A helical minibinder for an Enterococcus DUF3850 domain, trial by trial

Start with a tyrosine. It sits on a helix of the target, with a broad aromatic ring to pack against and a hydroxyl group that can hydrogen-bond. What should a binder put in front of it, and in front of its neighbours? The target is a DUF3850 domain-containing protein from Enterococcus, and the binder is a minibinder of 63 residues. The structures are computed, and so is every verdict on binding, which is predicted from how well the modelled interface scores; nothing here is measured.

Target sequence: MESIFDEDTRKCDDCGCTQNNACVGGCYWITDNLCSSCLENKADHDLKIGPVYFEAVIQGLKNFEIRRNDRNFKVEDIVNLRELEKGMYTGRILTVEIIYITDFEQKEDYVVFGFAAILPNMN

Starting binder sequence: QSLISKEERDKLILMLGKAKTSDDMMKAFDEFPKAIDNGEATNEDILEVMREGNKLKAELAAQ

The two are predicted to dock like this:
């Protein structure tokens, strides 16, 4: 069986961007139907993270956060991890989904939540 | 090129690898930025510490 190579026909269901008409400021594909800018805009939480930990999440060395639950974190919440270096956002963002959360034996008001990174273009 | 001394590297690896509670984990993660800010470790040094510490934690959990 032979395949046919087609033009990239992906279109974001939320903003309508395409491969040839991206969002202002640029975006990339999360799924065939969702661009990074729209996923970022749908997130339930924005959290700051330092550069070494941002990289650790990317490398799969750290897939959890220990945080005061001042934001009512829940399973299936979408979180933007925004890289902050010396008080300045670097522009790197990683969007993750909370897949596990517990307050078992934590300090009052603290939770541990585990997450899965939502990575672009993993074909 | 690594900046971290063997003594500091081994200390941080053990701190992470033997952490049992989330408080232990928070203490370890508080030390990693300090080593970088003090010029005692690079980011790459700390990523390797995390890799080795996670390996040690898994090994200890299997005993």
């Amino acid at each position: 069986m032979e395949s046919i190579f087609d033009e990239d026909t992906r279109k974001c269901d939320d903003c309508g961007c395409t491969q040839n008409n991206a969002c202002v400021g640029g975006c990339y594909w999360i799924t065939d139907n969702l661009c990074s800018s729209c996923l970022e805009n749908k997130a339930d939480h924005d959290l700051k993270i330092g550069p070494v930990y941002f990289e650790a999440v990317i490398q799969g060395l750290k897939n959890f956060e220990i945080r005061r639950n001042d934001r009512n974190f829940k399973v299936e919440d979408i979180v933007n991890l925004r890289e902050l270096e010396k008080g300045m956002y670097t522009g790197r963002i990683l969007t993750v989904e909370i897949i596990y959360i517990t307050d078992f034996e934590q300090k009052e008001d603290y939770v541990v939540f585990g997450f899965a990174a939502i990575l672009p273009n993993m074909n | 090129q690594s900046l971290i001394s063997k003594e500091e590297r081994d200390k941080l690896i053990l701190m992470l690898g033997k952490a049992k509670t989330s408080d232990d984990m928070m203490k370890a993660f508080d030390e990693f930025p300090k080593a970088i800010d003090n010029g005692e470790a690079t980011n790459e040094d700390i990523l390797e510490v995390m890799r080795e510490g996670n390996k040690l934690k898994a090994e200890l959990a299997a005993q």

The tyrosine is the target's Tyr53. Around it lie greasy residues, Val52, Ala56, Leu61, Phe64 and Ile66, and polar or charged ones, Gln59, Lys62, Gln106 and Lys107. The binder meets them with its helices 2 and 3, while helix 1 stays off the target. Each trial edits the current lead, the best design so far.

Trial 1 is F29D + N43I. On binder helix 2, Phe29 packs on Tyr53, Lys62 and Phe64, and its backbone hydrogen-bonds to Tyr53. On helix 3, Asn43 packs on Val52. Does F29D + N43I favour predicted binding or disfavour it?

Result: Favours it, by a large predicted margin, and both edits are carried forward. Asp29 hydrogen-bonds to Tyr53 and forms a salt bridge with Lys62; Ile43 still packs on Val52. A negative charge suits Lys62 and a greasy side chain suits Val52, which may be why, but the trial can't divide the credit.

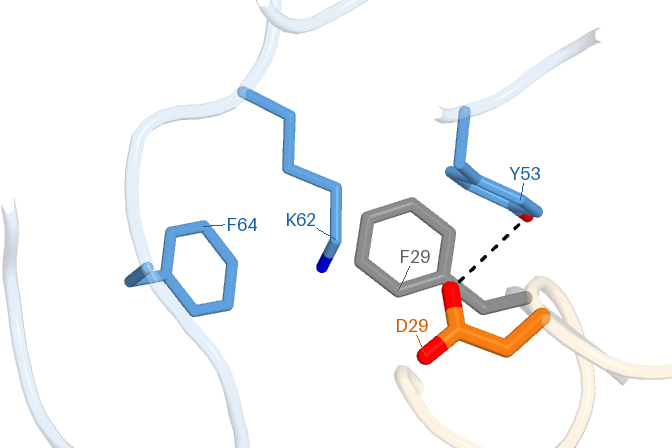
F29D on the binder (old side chain gray, new one orange), with target residues Tyr53, Lys62 and Phe64 in blue. Here and below, any dashes link polar atoms that lie close in one sampled model; the text goes by what most predictions agree on, which may be fewer bonds.

Trial 2 is P33D. Pro33, also on helix 2, packs on Tyr53 and makes no hydrogen bond to it. What's the likely effect of P33D on binding?

Result: Likely a gain, a plain one, and P33D joins the current lead. Asp33 packs on Tyr53 and hydrogen-bonds to it as well, a polar contact that proline's side chain can't make. In exchange, Asp29 gives up its salt bridge with Lys62, and only its backbone now hydrogen-bonds to Tyr53.

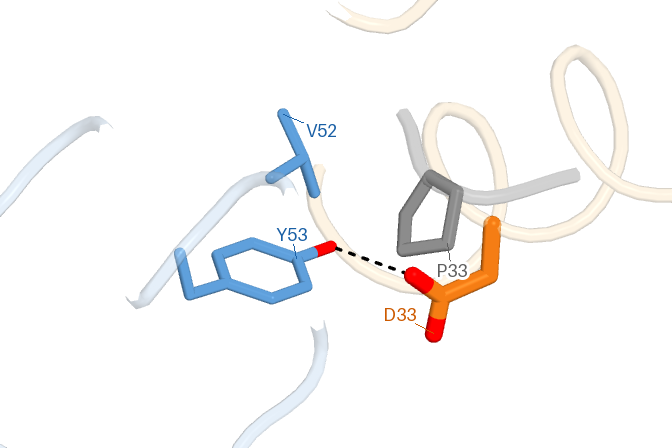
P33D on the binder, with target residues Val52 and Tyr53.

Trial 3 is D23F. Asp23, on helix 2, holds a salt bridge with the target's Lys107. What does D23F do to the binder's predicted affinity for the target?

Result: Lowers it, by a large predicted margin, so the current lead stands. Phe23 finds no steady contact on the target. An uncharged ring has nothing to offer a lysine's charge, and a greasy group left without a partner is probably a cost in itself.

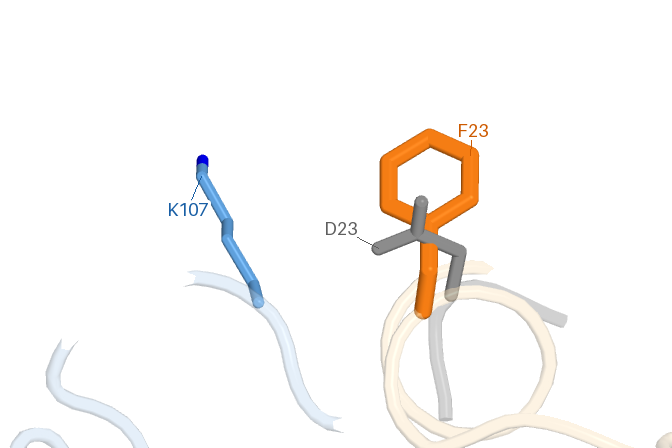
D23F on the binder, with target residue Lys107.

Trial 4 is L47V. Leu47, on helix 3, packs on four target residues: Val52, Glu55, Ala56 and Leu61. Would L47V be predicted to tighten or loosen the grip on the target?

Result: Loosen it, and by a lot; the edit is not kept. Val47 reaches only Glu55, and the neighbouring Met50 loses its packing on Ala56. Valine is one carbon shorter than leucine, and that is probably enough to leave the greasy patch poorly filled.

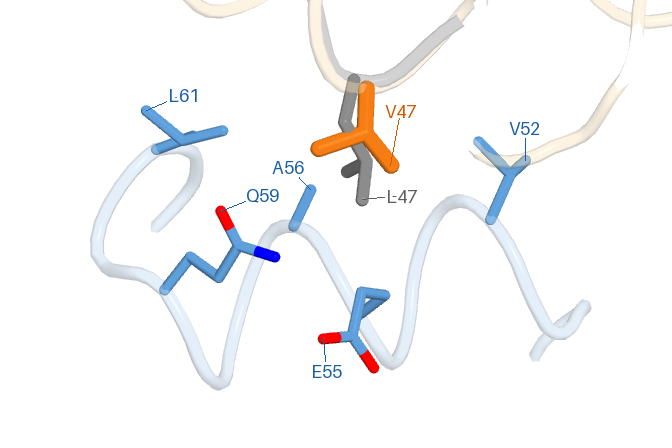
L47V on the binder, with target residues Val52, Glu55, Ala56, Gln59 and Leu61.

Trial 5 is S22L + D29I. Ser22, at the start of helix 2, packs on Ile66 and hydrogen-bonds to Gln106. Asp29 packs on Tyr53 and hydrogen-bonds to it through its backbone. Assume S22L + D29I were introduced. Is binding to the target predicted to drop?

Result: Yes, predicted to drop, and far. Leu22 packs on Ile66, Gln106 and Val112, and Ile29 on Tyr53 and Phe64, so greasy contact grows. Both hydrogen bonds vanish, though, and their loss may outweigh the extra packing. The current lead is unchanged.

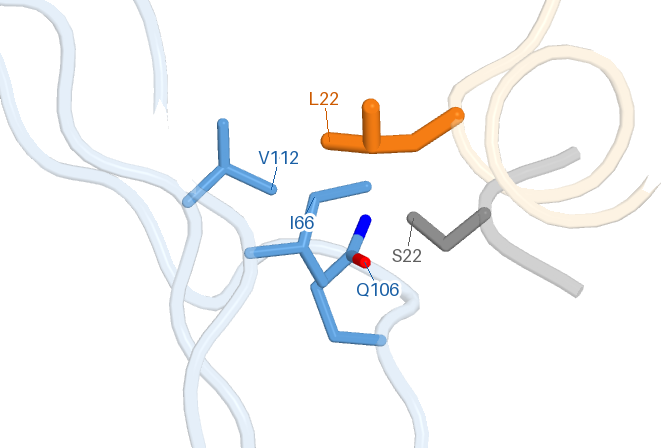
S22L on the binder, with target residues Ile66, Gln106 and Val112.

Trial 6 is S22L + L47F. Ser22 has its hydrogen bond to Gln106 and its packing on Ile66; Leu47 covers Val52, Glu55, Ala56 and Leu61. Would you keep the S22L + L47F variant or drop it, going by the prediction?

Result: Drop it; predicted binding suffers badly. The model doesn't settle on a way for this variant to sit, so there are no contacts to reason from. Phenylalanine may simply be too bulky where leucine fits, but S22L could share the blame.

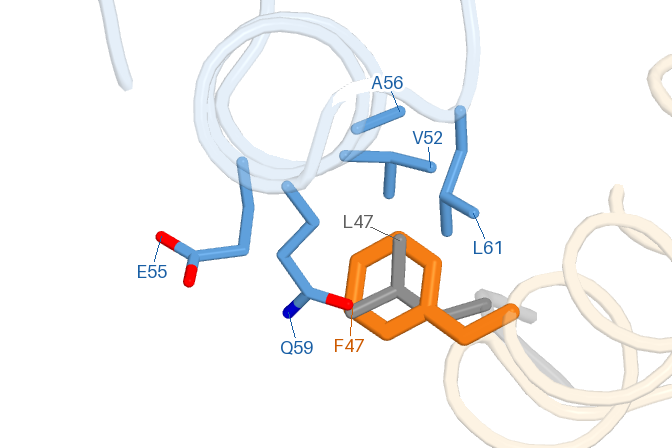
L47F on the binder, with target residues Val52, Glu55, Ala56, Gln59 and Leu61.

Trial 7 is D33K. Asp33 packs on Tyr53 and hydrogen-bonds to it. Does D33K favour predicted binding or disfavour it?

Result: Disfavours it, strongly, and the edit is left out. Lys33 makes no steady contact with the target. Asp29 picks up a hydrogen bond to Tyr53, but evidently that doesn't make up the difference. Lysine is longer and carries the opposite charge, so it is probably a poor stand-in for aspartate here.

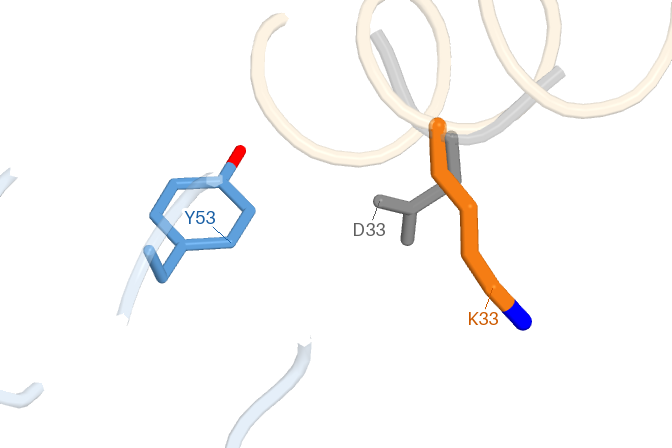
D33K on the binder, with target residue Tyr53.

Trial 8 is M26K + D29L + D33R. Met26, on helix 2, only grazes Ile66 and Tyr110. Asp29 and Asp33 both pack on Tyr53 and hydrogen-bond to it, Asp29 through its backbone. What's the likely effect of M26K + D29L + D33R?

Result: Likely a loss in binding, a large one; the current lead stays. Again the modelled pose is too uncertain to read contacts from. D33R puts a positive charge where a lysine has already fared poorly, which may contribute, but three edits came together and none can be singled out.

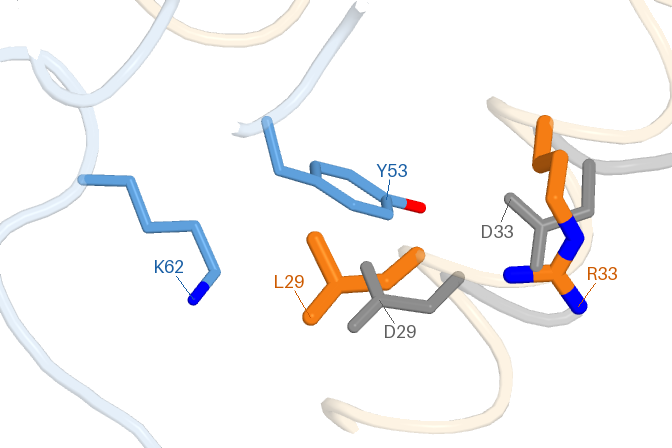
D29L + D33R on the binder, with target residues Tyr53 and Lys62.

Trial 9 is M25L + I43V + R51M. Met25, on helix 2, packs on Phe64. Ile43 packs on Val52. Arg51, on helix 3, packs on Leu61 and hydrogen-bonds to Gln59. What does M25L + I43V + R51M do to the predicted affinity?

Result: Lowers it, by a large predicted margin, and nothing is carried forward. Leu25 packs on Phe64 and Ile66, Val43 stays on Val52, and Met51 stays on Leu61. What disappears is the hydrogen bond to Gln59, which methionine's side chain is poorly suited to replace. That is the likeliest culprit, not a proven one.

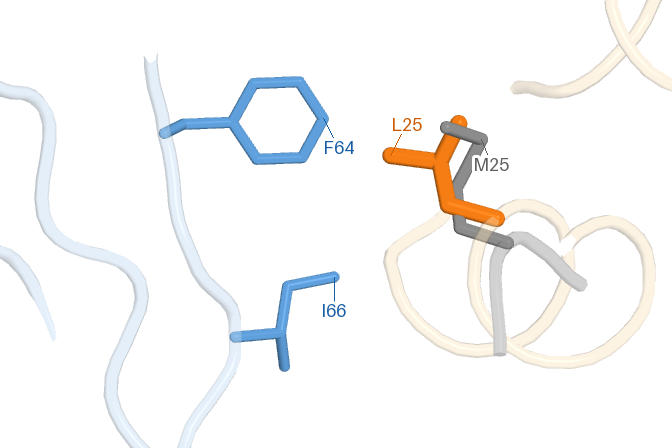
M25L on the binder, with target residues Phe64 and Ile66.

Trial 10 is S22D + F32I + L47Q. Ser22 touches Ile66 and Gln106, Phe32 on helix 2 only brushes Tyr53, and Leu47 packs on Val52, Glu55, Ala56 and Leu61. Would S22D + F32I + L47Q be predicted to tighten or loosen the grip?

Result: Loosen it, severely, so the current lead stands. The model gives no dependable placement. A polar glutamine among the greasy neighbours of residue 47 is a plausible cost, though the three edits can't be told apart.

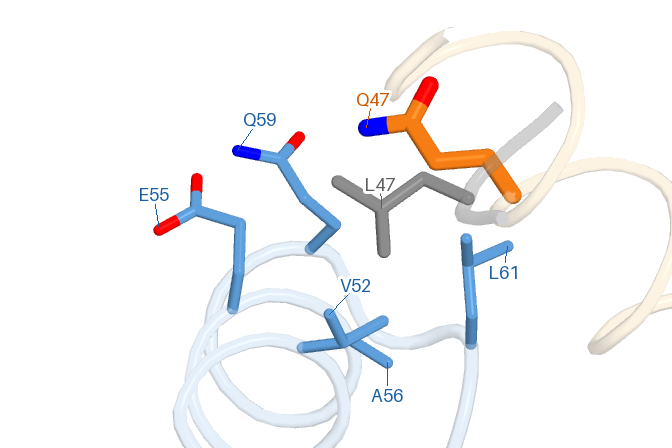
L47Q on the binder, with target residues Val52, Glu55, Ala56, Gln59 and Leu61.

Trial 11 is S22N + M26R + I36Y. Ser22 hydrogen-bonds to Gln106 and packs on Ile66, Met26 grazes Ile66 and Tyr110, and Ile36, late in helix 2, packs on Val52. Assume S22N + M26R + I36Y were introduced. Is binding predicted to drop?

Result: Yes, predicted to drop by a large margin. Tyr36 gains packing on Pro51 and a hydrogen bond to Glu85, and Asp29 regains its salt bridge with Lys62. Against that, Asn22 loses the hydrogen bond to Gln106, Asp33 loses Tyr53 and Ile43 loses Val52. Arg26 also sits close to Lys107, and like charges repel, which may be part of the cost. The edits are not kept.

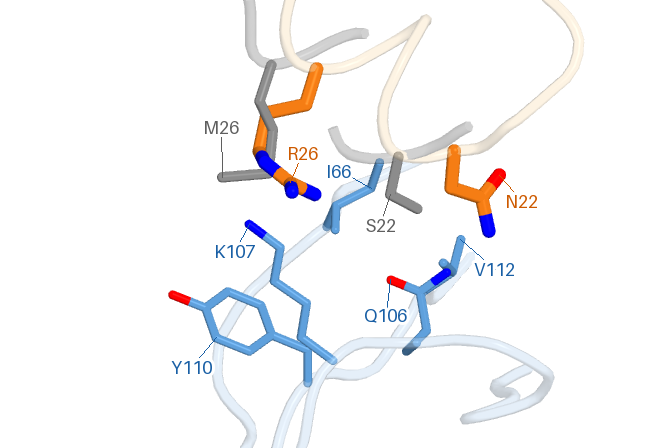
S22N + M26R on the binder, with target residues Ile66, Gln106, Lys107, Tyr110 and Val112.

Trial 12 is K6P. Lys6 lies on helix 1 and has no steady contact with the target. Would you keep the K6P variant or drop it?

Result: Either way; predicted binding doesn't shift, and the current lead stays as it is. Pro6 doesn't touch the target either, which probably explains the level outcome.

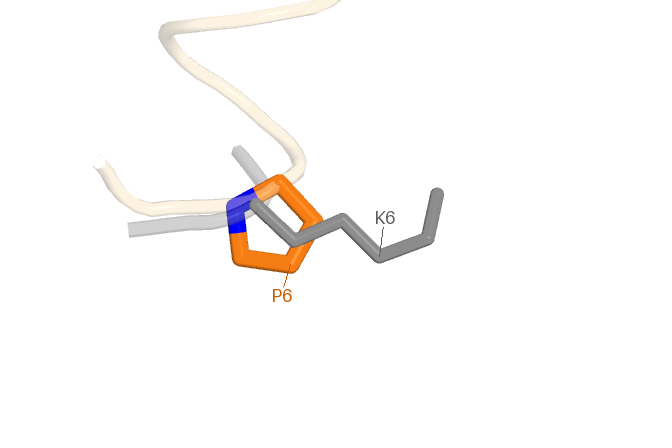
K6P on the binder, with no target residue close enough to be drawn.

Trial 13 is D29F + I43Y. Asp29 packs on Tyr53 and hydrogen-bonds to it through its backbone; Ile43 packs on Val52. Does D29F + I43Y favour predicted binding or disfavour it?

Result: Neither, it seems, so the current lead remains. Phe29 keeps the backbone hydrogen bond and packs on Tyr53, Lys62 and Phe64. Tyr43 packs on Pro51 and Val52 and hydrogen-bonds to Glu85. That is more contact for no predicted gain, and the contacts don't say why.

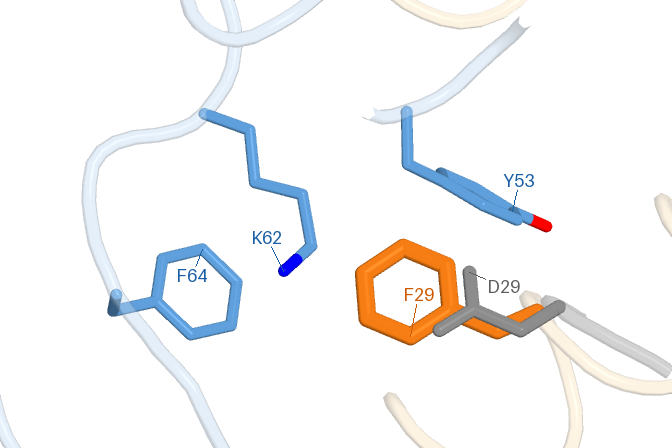
D29F on the binder, with target residues Tyr53, Lys62 and Phe64.

Trial 14 is M26L + M50W. Met26 grazes Ile66 and Tyr110; Met50, on helix 3, packs on Tyr53 and Ala56. What's the likely effect of M26L + M50W?

Result: Likely a loss in binding, a large one, and neither edit is kept. Leu26 packs on Ile66, but Trp50 shifts to Leu61 and Lys62, leaving Tyr53 and Ala56, while Leu47 loses Val52. Tryptophan's bulk may be what disturbs the packing here.

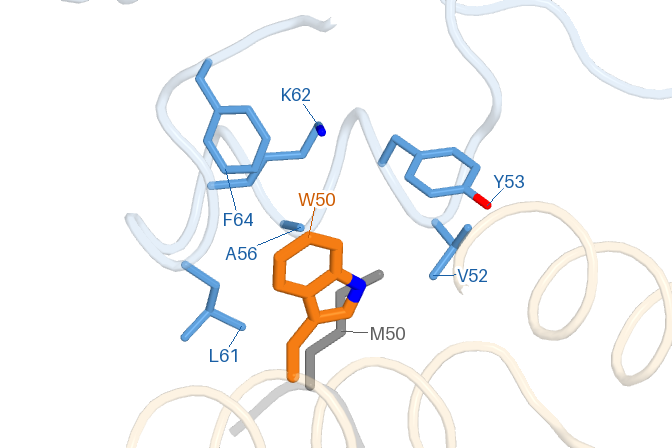
M50W on the binder, with target residues Val52, Tyr53, Ala56, Leu61, Lys62 and Phe64.

Trial 15 is I43D. Ile43 packs on Val52. What does I43D alone do to the predicted affinity?

Result: Lowers it, by a large predicted margin; isoleucine stays. The variant's modelled pose is unreliable, but a charged side chain facing greasy Val52 is a reasonable suspect.

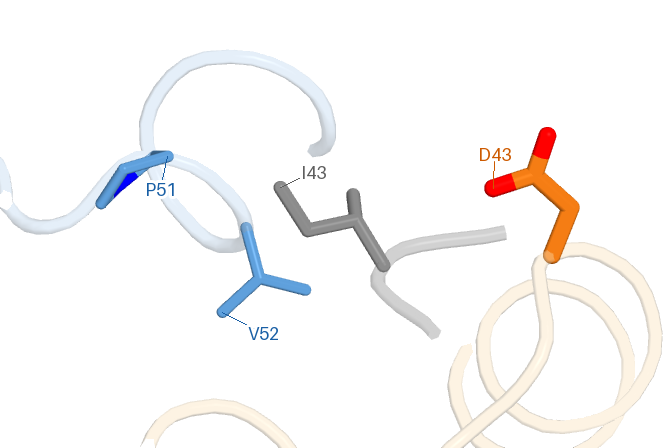
I43D on the binder, laid onto the earlier design's pose, with target residues Pro51 and Val52.

Trial 16 is L16H + D29Y + E44D. Leu16 on helix 1 and Glu44 on helix 3 have no steady contact with the target. Asp29 packs on Tyr53 and hydrogen-bonds to it through its backbone. Would L16H + D29Y + E44D be predicted to tighten or loosen the grip?

Result: Tighten it, plainly, and all three edits enter the current lead. Tyr29 keeps both contacts with Tyr53 and adds packing on Lys62; Met50 also reaches Lys62 but leaves Tyr53. His16 and Asp44 still touch nothing. The larger surface of Tyr29 may help, though the trial doesn't isolate it.

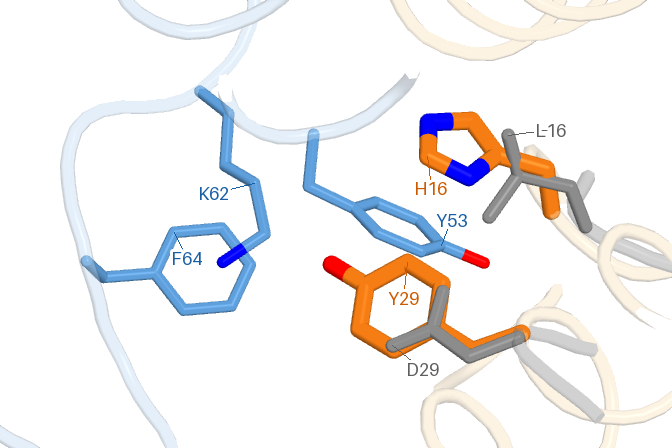
D29Y + L16H on the binder, with target residues Tyr53, Lys62 and Phe64.

Trial 17 is D23E + Y29F + I36L. Asp23 holds its salt bridge with Lys107, Tyr29 packs on Tyr53 and Lys62 with its backbone hydrogen-bonded to Tyr53, and Ile36 packs on Val52. Assume D23E + Y29F + I36L were introduced. Is binding predicted to drop?

Result: No, predicted to stay level, and the current lead is kept. Glu23 loses steady contact with Lys107, Phe29 keeps Tyr29's contacts and adds Phe64, and Leu36 stays on Val52. The gain at 29 may offset the loss at 23, but that is a guess.

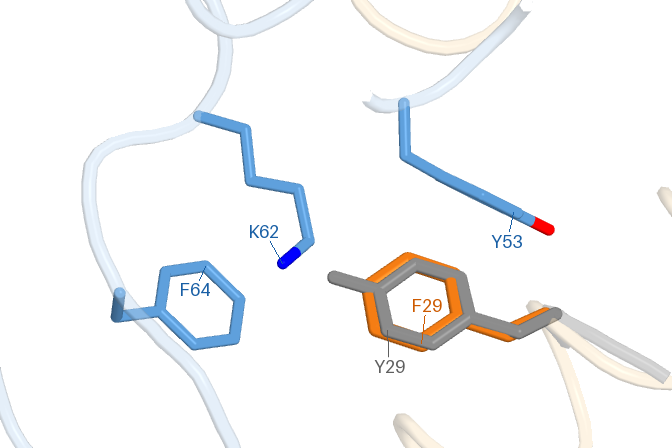
Y29F on the binder, with target residues Tyr53, Lys62 and Phe64.

Trial 18 is L47I. Leu47 packs on Val52, Glu55, Ala56 and Leu61. Would you keep the L47I variant or drop it?

Result: Either way; predicted binding doesn't shift, and leucine stays. Ile47 packs on the same four residues. It has as many carbons as leucine, and that probably lets it cover the same patch.

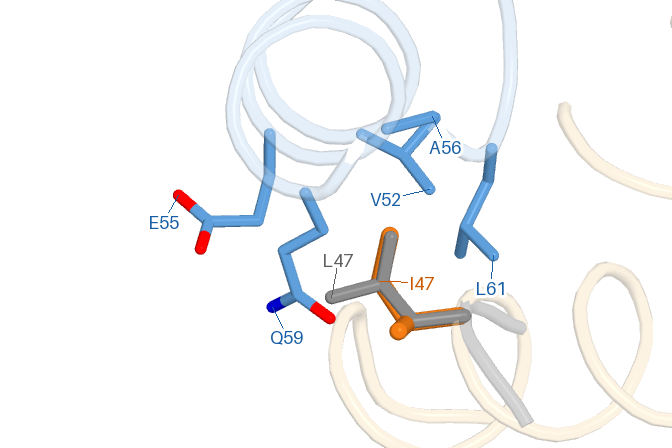
L47I on the binder, with target residues Val52, Glu55, Ala56, Gln59 and Leu61.

Trial 19 is S22T + Y29F + I43V. Ser22 packs on Ile66 and hydrogen-bonds to Gln106, Tyr29 packs on Tyr53 and Lys62 with its backbone hydrogen bond to Tyr53, and Ile43 packs on Val52. Does S22T + Y29F + I43V favour predicted binding or disfavour it?

Result: Disfavours it, plainly, so the current lead is unchanged. Yet Thr22 keeps the hydrogen bond, Phe29 adds Phe64 and Val43 stays on Val52. The listed contacts don't explain the loss.

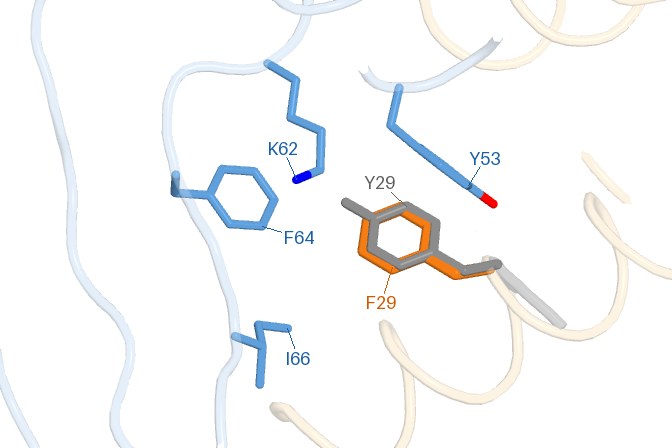
Y29F on the binder, with target residues Tyr53, Lys62, Phe64 and Ile66.

The overall best is therefore the lead set in trial 16. It carries L16H, F29Y, P33D, N43I and E44D relative to the start, and is predicted to bind far better than the start.

Final binder sequence: QSLISKEERDKLILMHGKAKTSDDMMKAYDEFDKAIDNGEATIDDILEVMREGNKLKAELAAQ

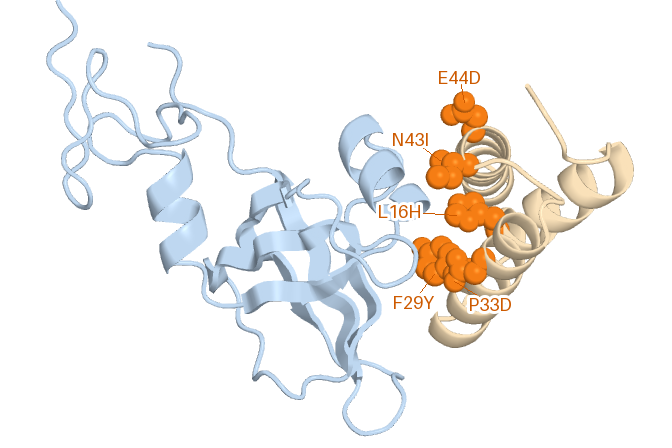
The whole final complex, target pale blue and binder pale orange, with the side chains that differ from the start as orange spheres.

What does this target want from a binder? Around Tyr53, the predictions favour aspartate at 33, over both proline and lysine. At 29 they favour tyrosine, with phenylalanine and aspartate also workable; isoleucine and leucine appear only in losing combinations.

Against Val52, Ala56 and Leu61, they favour leucine or isoleucine at 47. Valine is too little, and phenylalanine and glutamine fall in mixed trials. Position 43 wants a greasy side chain, isoleucine for preference, and aspartate there is predicted to be costly.

At the polar edge, aspartate at 23 suits Lys107, and phenylalanine is to be avoided. Serine at 22, methionine at 26 and 50, and arginine at 51 are best left alone, since every trial that changes them is predicted to lose; but those edits always came in company, so that advice is more tentative.